The target was a YlxR family protein from Armatimonadota, or possibly one domain of it.

Target sequence: MARLRTCVGCGQRLQQDDLLRIKCVEDRPQIVGARTSLPGRSAYVCPSEGCVRAAGKGRRLQRTLRREFKRGDVEGLIEELLCKLR

Starting binder sequence: HKSVEEIFQELANAEPKSVDELAEAYNRLYEKYKDLEDEGFMMMLIAFDQLIEMIEEGYEVSEEEFDELFAESEEVKEIAKRVYENIKKNQ

Here is the predicted structure of the unmutated complex.
Amino acid sequence: MARLRTCVGCGQRLQQDDLLRIKCVEDRPQIVGARTSLPGRSAYVCPSEGCVRAAGKGRRLQRTLRREFKRGDVEGLIEELLCKLR
Amino acid sequence: HKSVEEIFQELANAEPKSVDELAEAYNRLYEKYKDLEDEGFMMMLIAFDQLIEMIEEGYEVSEEEFDELFAESEEVKEIAKRVYENIKKNQ
Repeated sequence: MARLRTCVGCGQRLQQDDLLRIKCVEDRPQIVGARTSLPGRSAYVCPSEGCVRAAGKGRRLQRTLRREFKRGDVEGLIEELLCKLR
Repeated sequence: HKSVEEIFQELANAEPKSVDELAEAYNRLYEKYKDLEDEGFMMMLIAFDQLIEMIEEGYEVSEEEFDELFAESEEVKEIAKRVYENIKKNQ
């Protein structure tokens, strides 16, 4: 069943199915499907340009996923998401 | 003003007996304090989201996982552990 989850970008709570789900895959932050079987923590982000950009600031993804990423890998994810939202 | 720890103590005081009761109490907590606009509060909301997700997926939540989820506040971590143990004892 879908639960409310907190967007790491804006702090608002939305249904899980309405949010982008991010996990650490191959040592990189990557968008995944809602029904992934991959283990590990998830970060949730509103599908909006503002929230996607905010998610890439201030080590929010690193703190949420409990993983250290290269700065370029976070930036690369953010750019990928922004392109898809256009 | 209330600290993040005092806020989350209200969650423990609700004494949820299931993950559904926790999620419900948690949503009431969010609605009460969402205008706080505090990053510490937001990050603790996210930590509790992750705890709820682990419980829903049927994972046993270890001490190490509590340490990781709540690394930034020992007091909130102890609150979360009490909430979790109450749910476990009523399952």

Every structure here was modelled, and every effect on binding comes from a calculation on the interface rather than an experiment.

The first step was M42F, in the binder's third helix, where the methionine lay against target G11 and R60. Predicted binding improved, and this design became the parent. The phenylalanine kept those contacts and reached target V8, although binder E39 lost its salt bridge to target R63. A broad, rigid ring probably covered this patch better than a flexible chain.

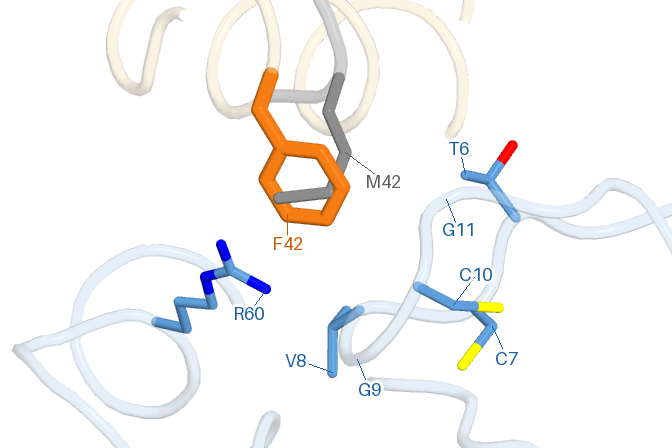
M42F near target V8, G11 and R60, with the old side chain in gray, the new one in orange and target residues in blue. Here and below, any dashes link polar atoms that lie close in one sampled model; the discussion ignores those that don't recur across predictions.

Next, F42Q replaced that ring, which rested on target V8, G11 and R60. The calculation strongly disfavored the edit. No reliable pose emerged, but the ordering of phenylalanine, methionine and glutamine suggested that the site preferred a nonpolar side chain.

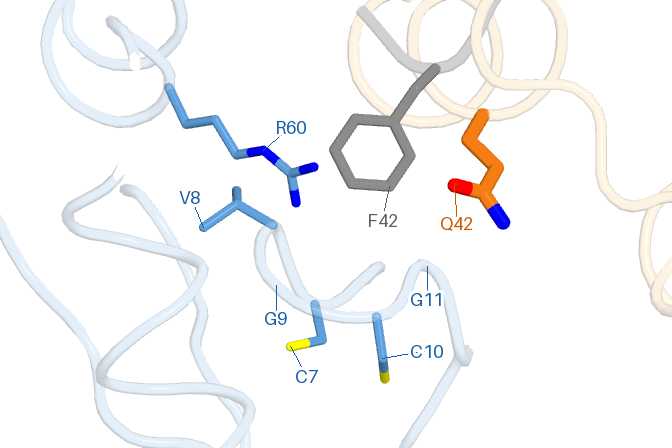
F42Q beside target V8, G11 and R60.

D49Y, in the same helix, changed an aspartate that touched target R5 and T6, hydrogen-bonded to the T6 backbone and formed a salt bridge with R13. Predicted binding fell sharply. The tyrosine lay against target T6 and V8 without those polar bonds, and the binder shifted, breaking the hydrogen bond from its N27 to target R13. Nonpolar contact apparently could not replace a charged anchor.

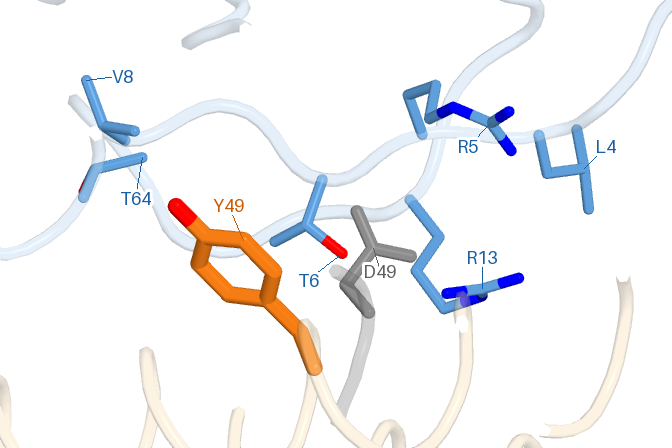
D49Y among target R5, T6, V8 and R13.

The following step combined Q50N and E68L. Binder Q50 had hydrogen-bonded to the backbone of target T64, while E68, in the fourth helix, only grazed target R41 and R66. Together the edits were predicted to stabilize the complex greatly, and both passed into the parent. N50 met target R41 and bonded to the S42 backbone, while L68 lay against R41 and R66, its own backbone bonding to R66. Binder M54 also settled onto target G40 and R41, and the E39 salt bridge returned. Arginine has a hydrocarbon stem as well as a charged tip, so closer packing around R41 may explain the gain, though neither edit could be credited alone.

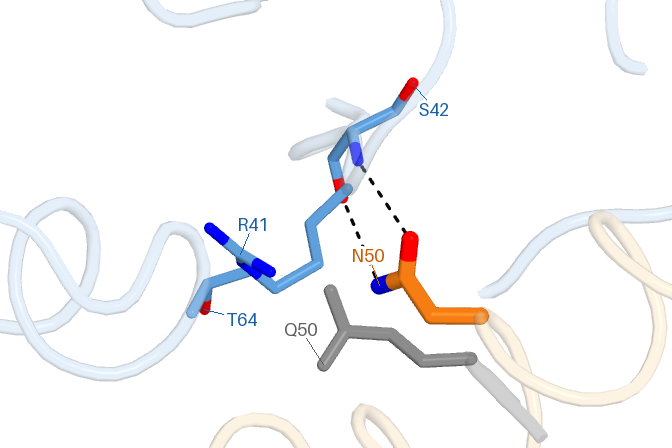
Q50N with target R41, S42 and T64.

M43L altered a third-helix methionine that leaned on target R63. The complex was predicted to be much less stable. Leucine still touched R63, but binder M54 lost hold of target G40 and R41. The branched side chain may have seated the helix differently; the local contacts did not explain the penalty.

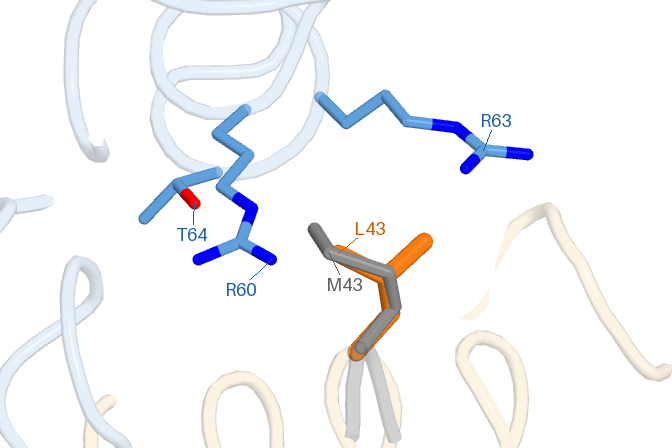
M43L near target R60, R63 and T64.

D49H returned to the aspartate held by target R5, T6 and R13. It was heavily disfavored by the calculation, and the model found no dependable placement for the binder. Histidine, bulkier and usually neutral, was probably a poor partner for R13.

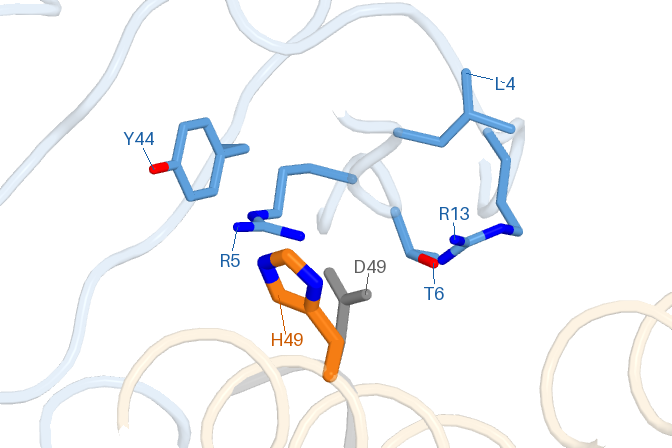
D49H laid onto the parent's pose, near target R5, T6 and R13.

M54D and A71P came together. Binder M54 covered target G40 and R41, and loop residue A71 brushed target R66. Predicted binding was greatly reduced, even though D54 formed salt bridges with target R41 and R66 and P71 touched R63. Binder I46 parted from target T64, N50 from R41 and E39 from R63. Lost nonpolar cover or a loop constrained by proline could each have been responsible.

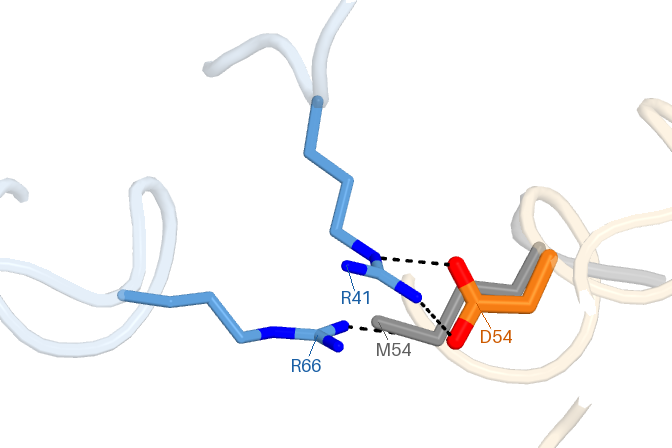
M54D with target R41 and R66, the old binder laid onto the new pose.

In the second helix, N27Q lengthened a side chain that hydrogen-bonded to target R13. The edit was predicted to destabilize the complex severely. Glutamine kept that bond, but binder Y30 left R13, and N50 lost target R41 and S42. The extra methylene perhaps changed the spacing between the proteins.

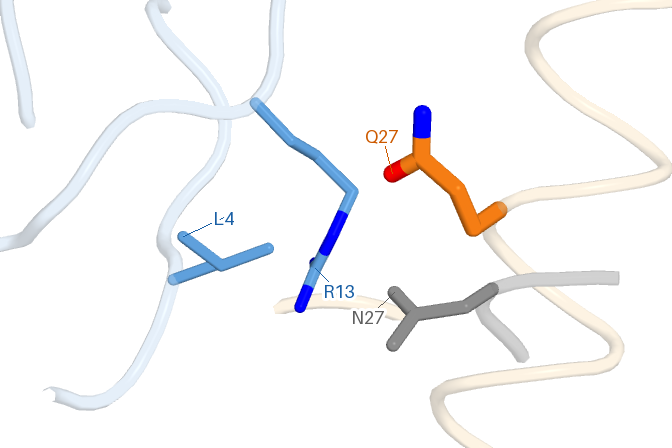
N27Q beside target L4 and R13.

D49S put a smaller residue in place of the aspartate linking target R5, T6 and R13. Predicted binding dropped steeply. Serine touched and hydrogen-bonded to T6, but the salt bridge vanished and the pose moved. Since small and large replacements had both fared poorly, bulk alone seemed an unlikely cause.

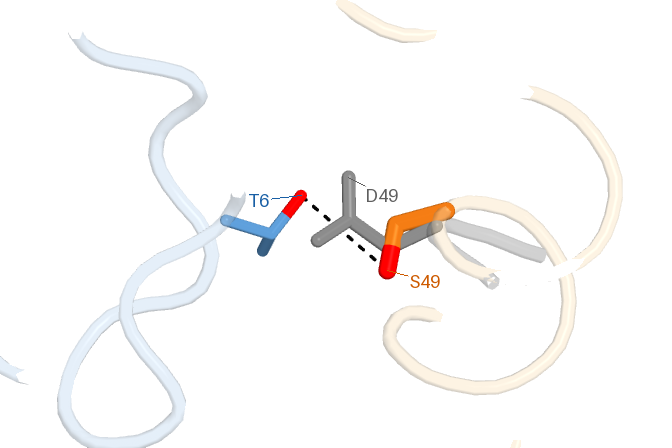
D49S at target T6, the old binder laid onto the new pose.

D49N exchanged the same aspartate, with its T6 backbone bond and R13 salt bridge, for an amide of similar shape. The calculation disfavored it by a wide margin. Asparagine bonded to target T6, yet the binder shifted and its N27 again let go of R13. This close comparison pointed to the negative charge as the feature that mattered.

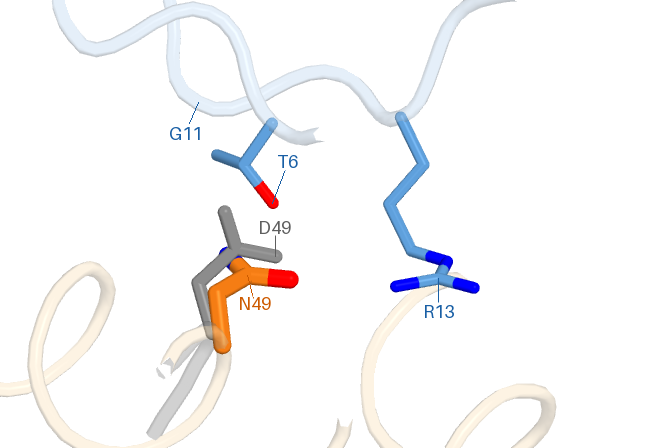
D49N near target T6, G11 and R13, the old binder laid onto the new pose.

E57L removed a third-helix glutamate that paired with target R21. Predicted binding was essentially unchanged, and the parent was retained. Leucine made no lasting contact with the target, so this salt bridge probably contributed little, perhaps because binder E53 also engaged R21.

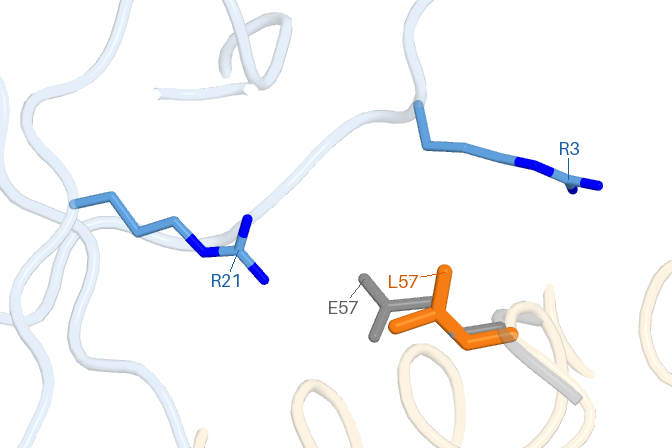
E57L near target R3 and R21.

Another step joined E53Q with L68D. Binder E53 had formed salt bridges with target R5 and R21 and hydrogen-bonded to Y44, while L68 lay against target R41 and R66. The pair was predicted to destabilize the complex substantially. Q53 kept only a touch on R5. D68 formed salt bridges with R41 and R66, but binder N50 and M54 came away from R41. The new ion pairs apparently did not repay those losses, although the edits' separate effects were unknown.

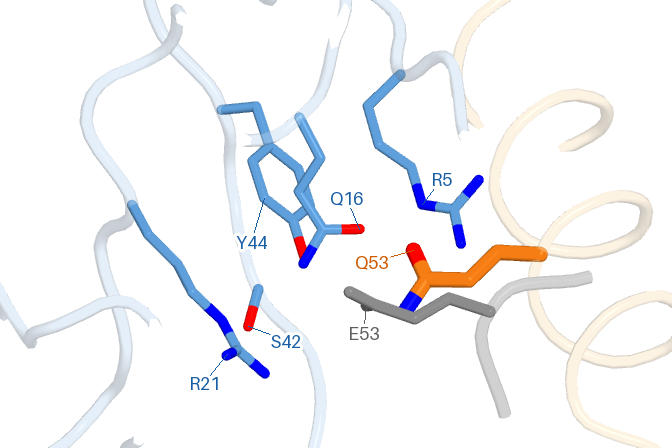
E53Q among target R5, R21, S42 and Y44.

I46V and N50D both lay in the third helix. I46 sat against target T6, V8 and T64, and N50 contacted R41 and the S42 backbone. Predicted binding was far weaker, and no trustworthy pose was obtained. Valine may have left a gap, or aspartate may have suited the backbone site poorly; the step could not distinguish these.

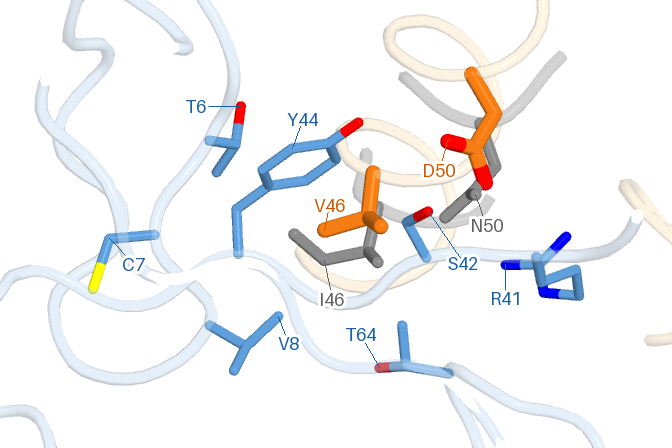
I46V and N50D near target T6, V8, R41, S42 and T64.

L69W enlarged a fourth-helix leucine that touched target R41. The calculation went firmly against it. Tryptophan kept that contact and its backbone bonded to target R66, but binder M54 lost G40 and R41, and N50 lost its bond to S42. The large ring probably disturbed its neighbours' fit.

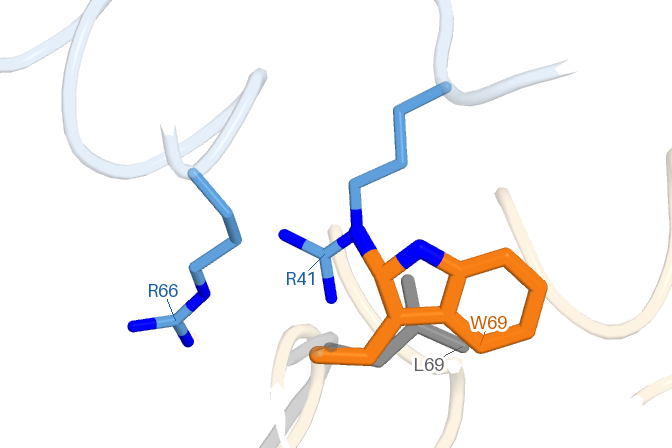
L69W beside target R41 and R66.

N50R replaced the asparagine lying against target R41 and bonded to the S42 backbone. A large reduction in binding was predicted. Arginine kept the S42 bond and reached target Y44, but brought its positive charge close to R5. Binder M54 lost its contacts, and E72 its salt bridge to target R66. Repulsion and excess length were both plausible causes.

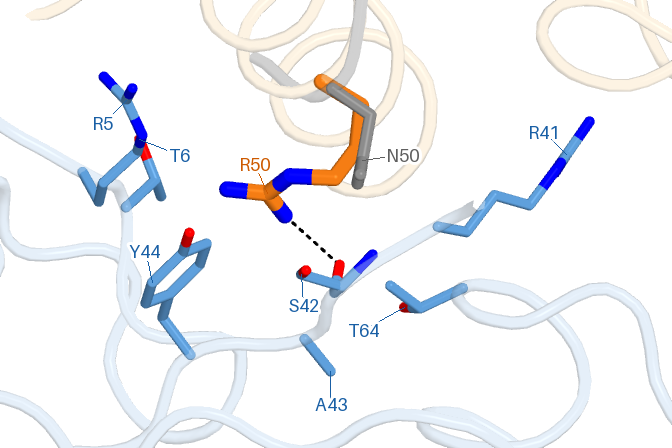
N50R among target R5, R41, S42 and Y44.

Y26L, in the second helix, replaced a tyrosine that hydrogen-bonded to target T6 and lay against R13. The calculation favored the edit, and it was kept. Leucine scarcely reached R13, but binder A23 gained contact with target R3, N27 with L4 and M43 with R60, while F42 lost V8 and R60. The smaller residue may have let the helices settle differently, as its own contacts did not account for the gain.

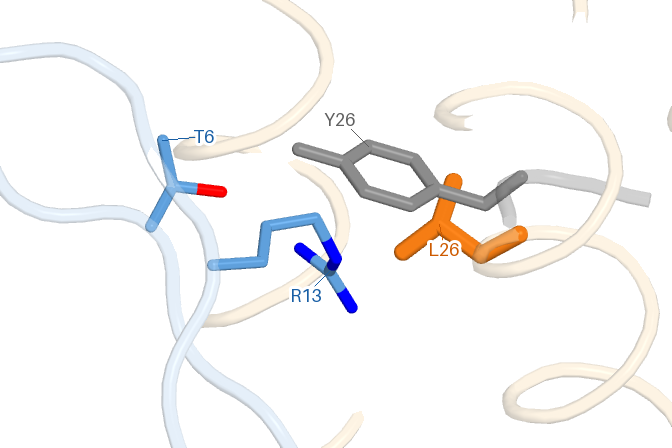
Y26L near target T6 and R13.

That design, carrying M42F, Q50N, E68L and Y26L, was the best overall, with a confidently modelled interface and much better predicted binding than the start.

Final binder sequence: HKSVEEIFQELANAEPKSVDELAEALNRLYEKYKDLEDEGFFMMLIAFDNLIEMIEEGYEVSEEEFDLLFAESEEVKEIAKRVYENIKKNQ

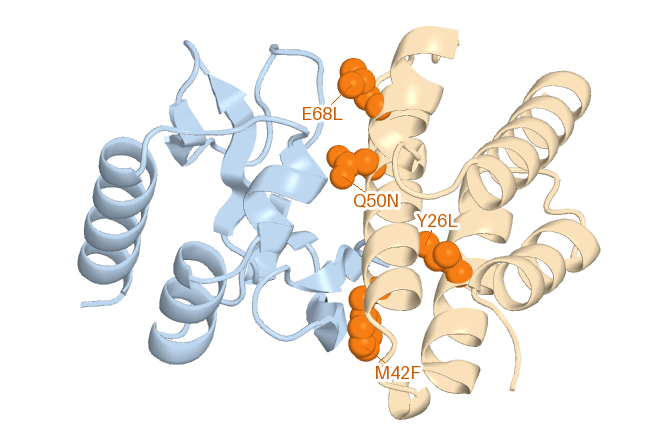
The final complex, with the target in pale blue, the binder in pale orange and side chains that differ from the start as orange spheres.

Against this arginine-rich target, the predictions favored well-placed acids combined with closely fitting nonpolar side chains, mostly on the binder's third helix. The clearest preference was for aspartate at binder position 49, joining target T6 and R13. Phenylalanine was favored at 42, over target G11, methionine at 43, against R63, and asparagine at 27, beside R13. Leucine outdid tyrosine at 26. Binder E53, facing target R5, R21 and Y44, and I46, against T6 and T64, also looked worth keeping, though each was changed only alongside another edit. Binder E57 appeared dispensable.

Around target R41, the calculations favored binder N50 together with nonpolar M54, L68 and L69, and several of the large predicted losses coincided with M54 leaving this patch. They argued against neutralizing position 49, putting a polar amide at 42, lengthening 27, placing arginine at 50 or enlarging 69 to tryptophan. They also gave no support for adding an acid wherever an arginine was near: both paired edits that traded nonpolar contact at R41 for salt bridges were predicted to bind much less well.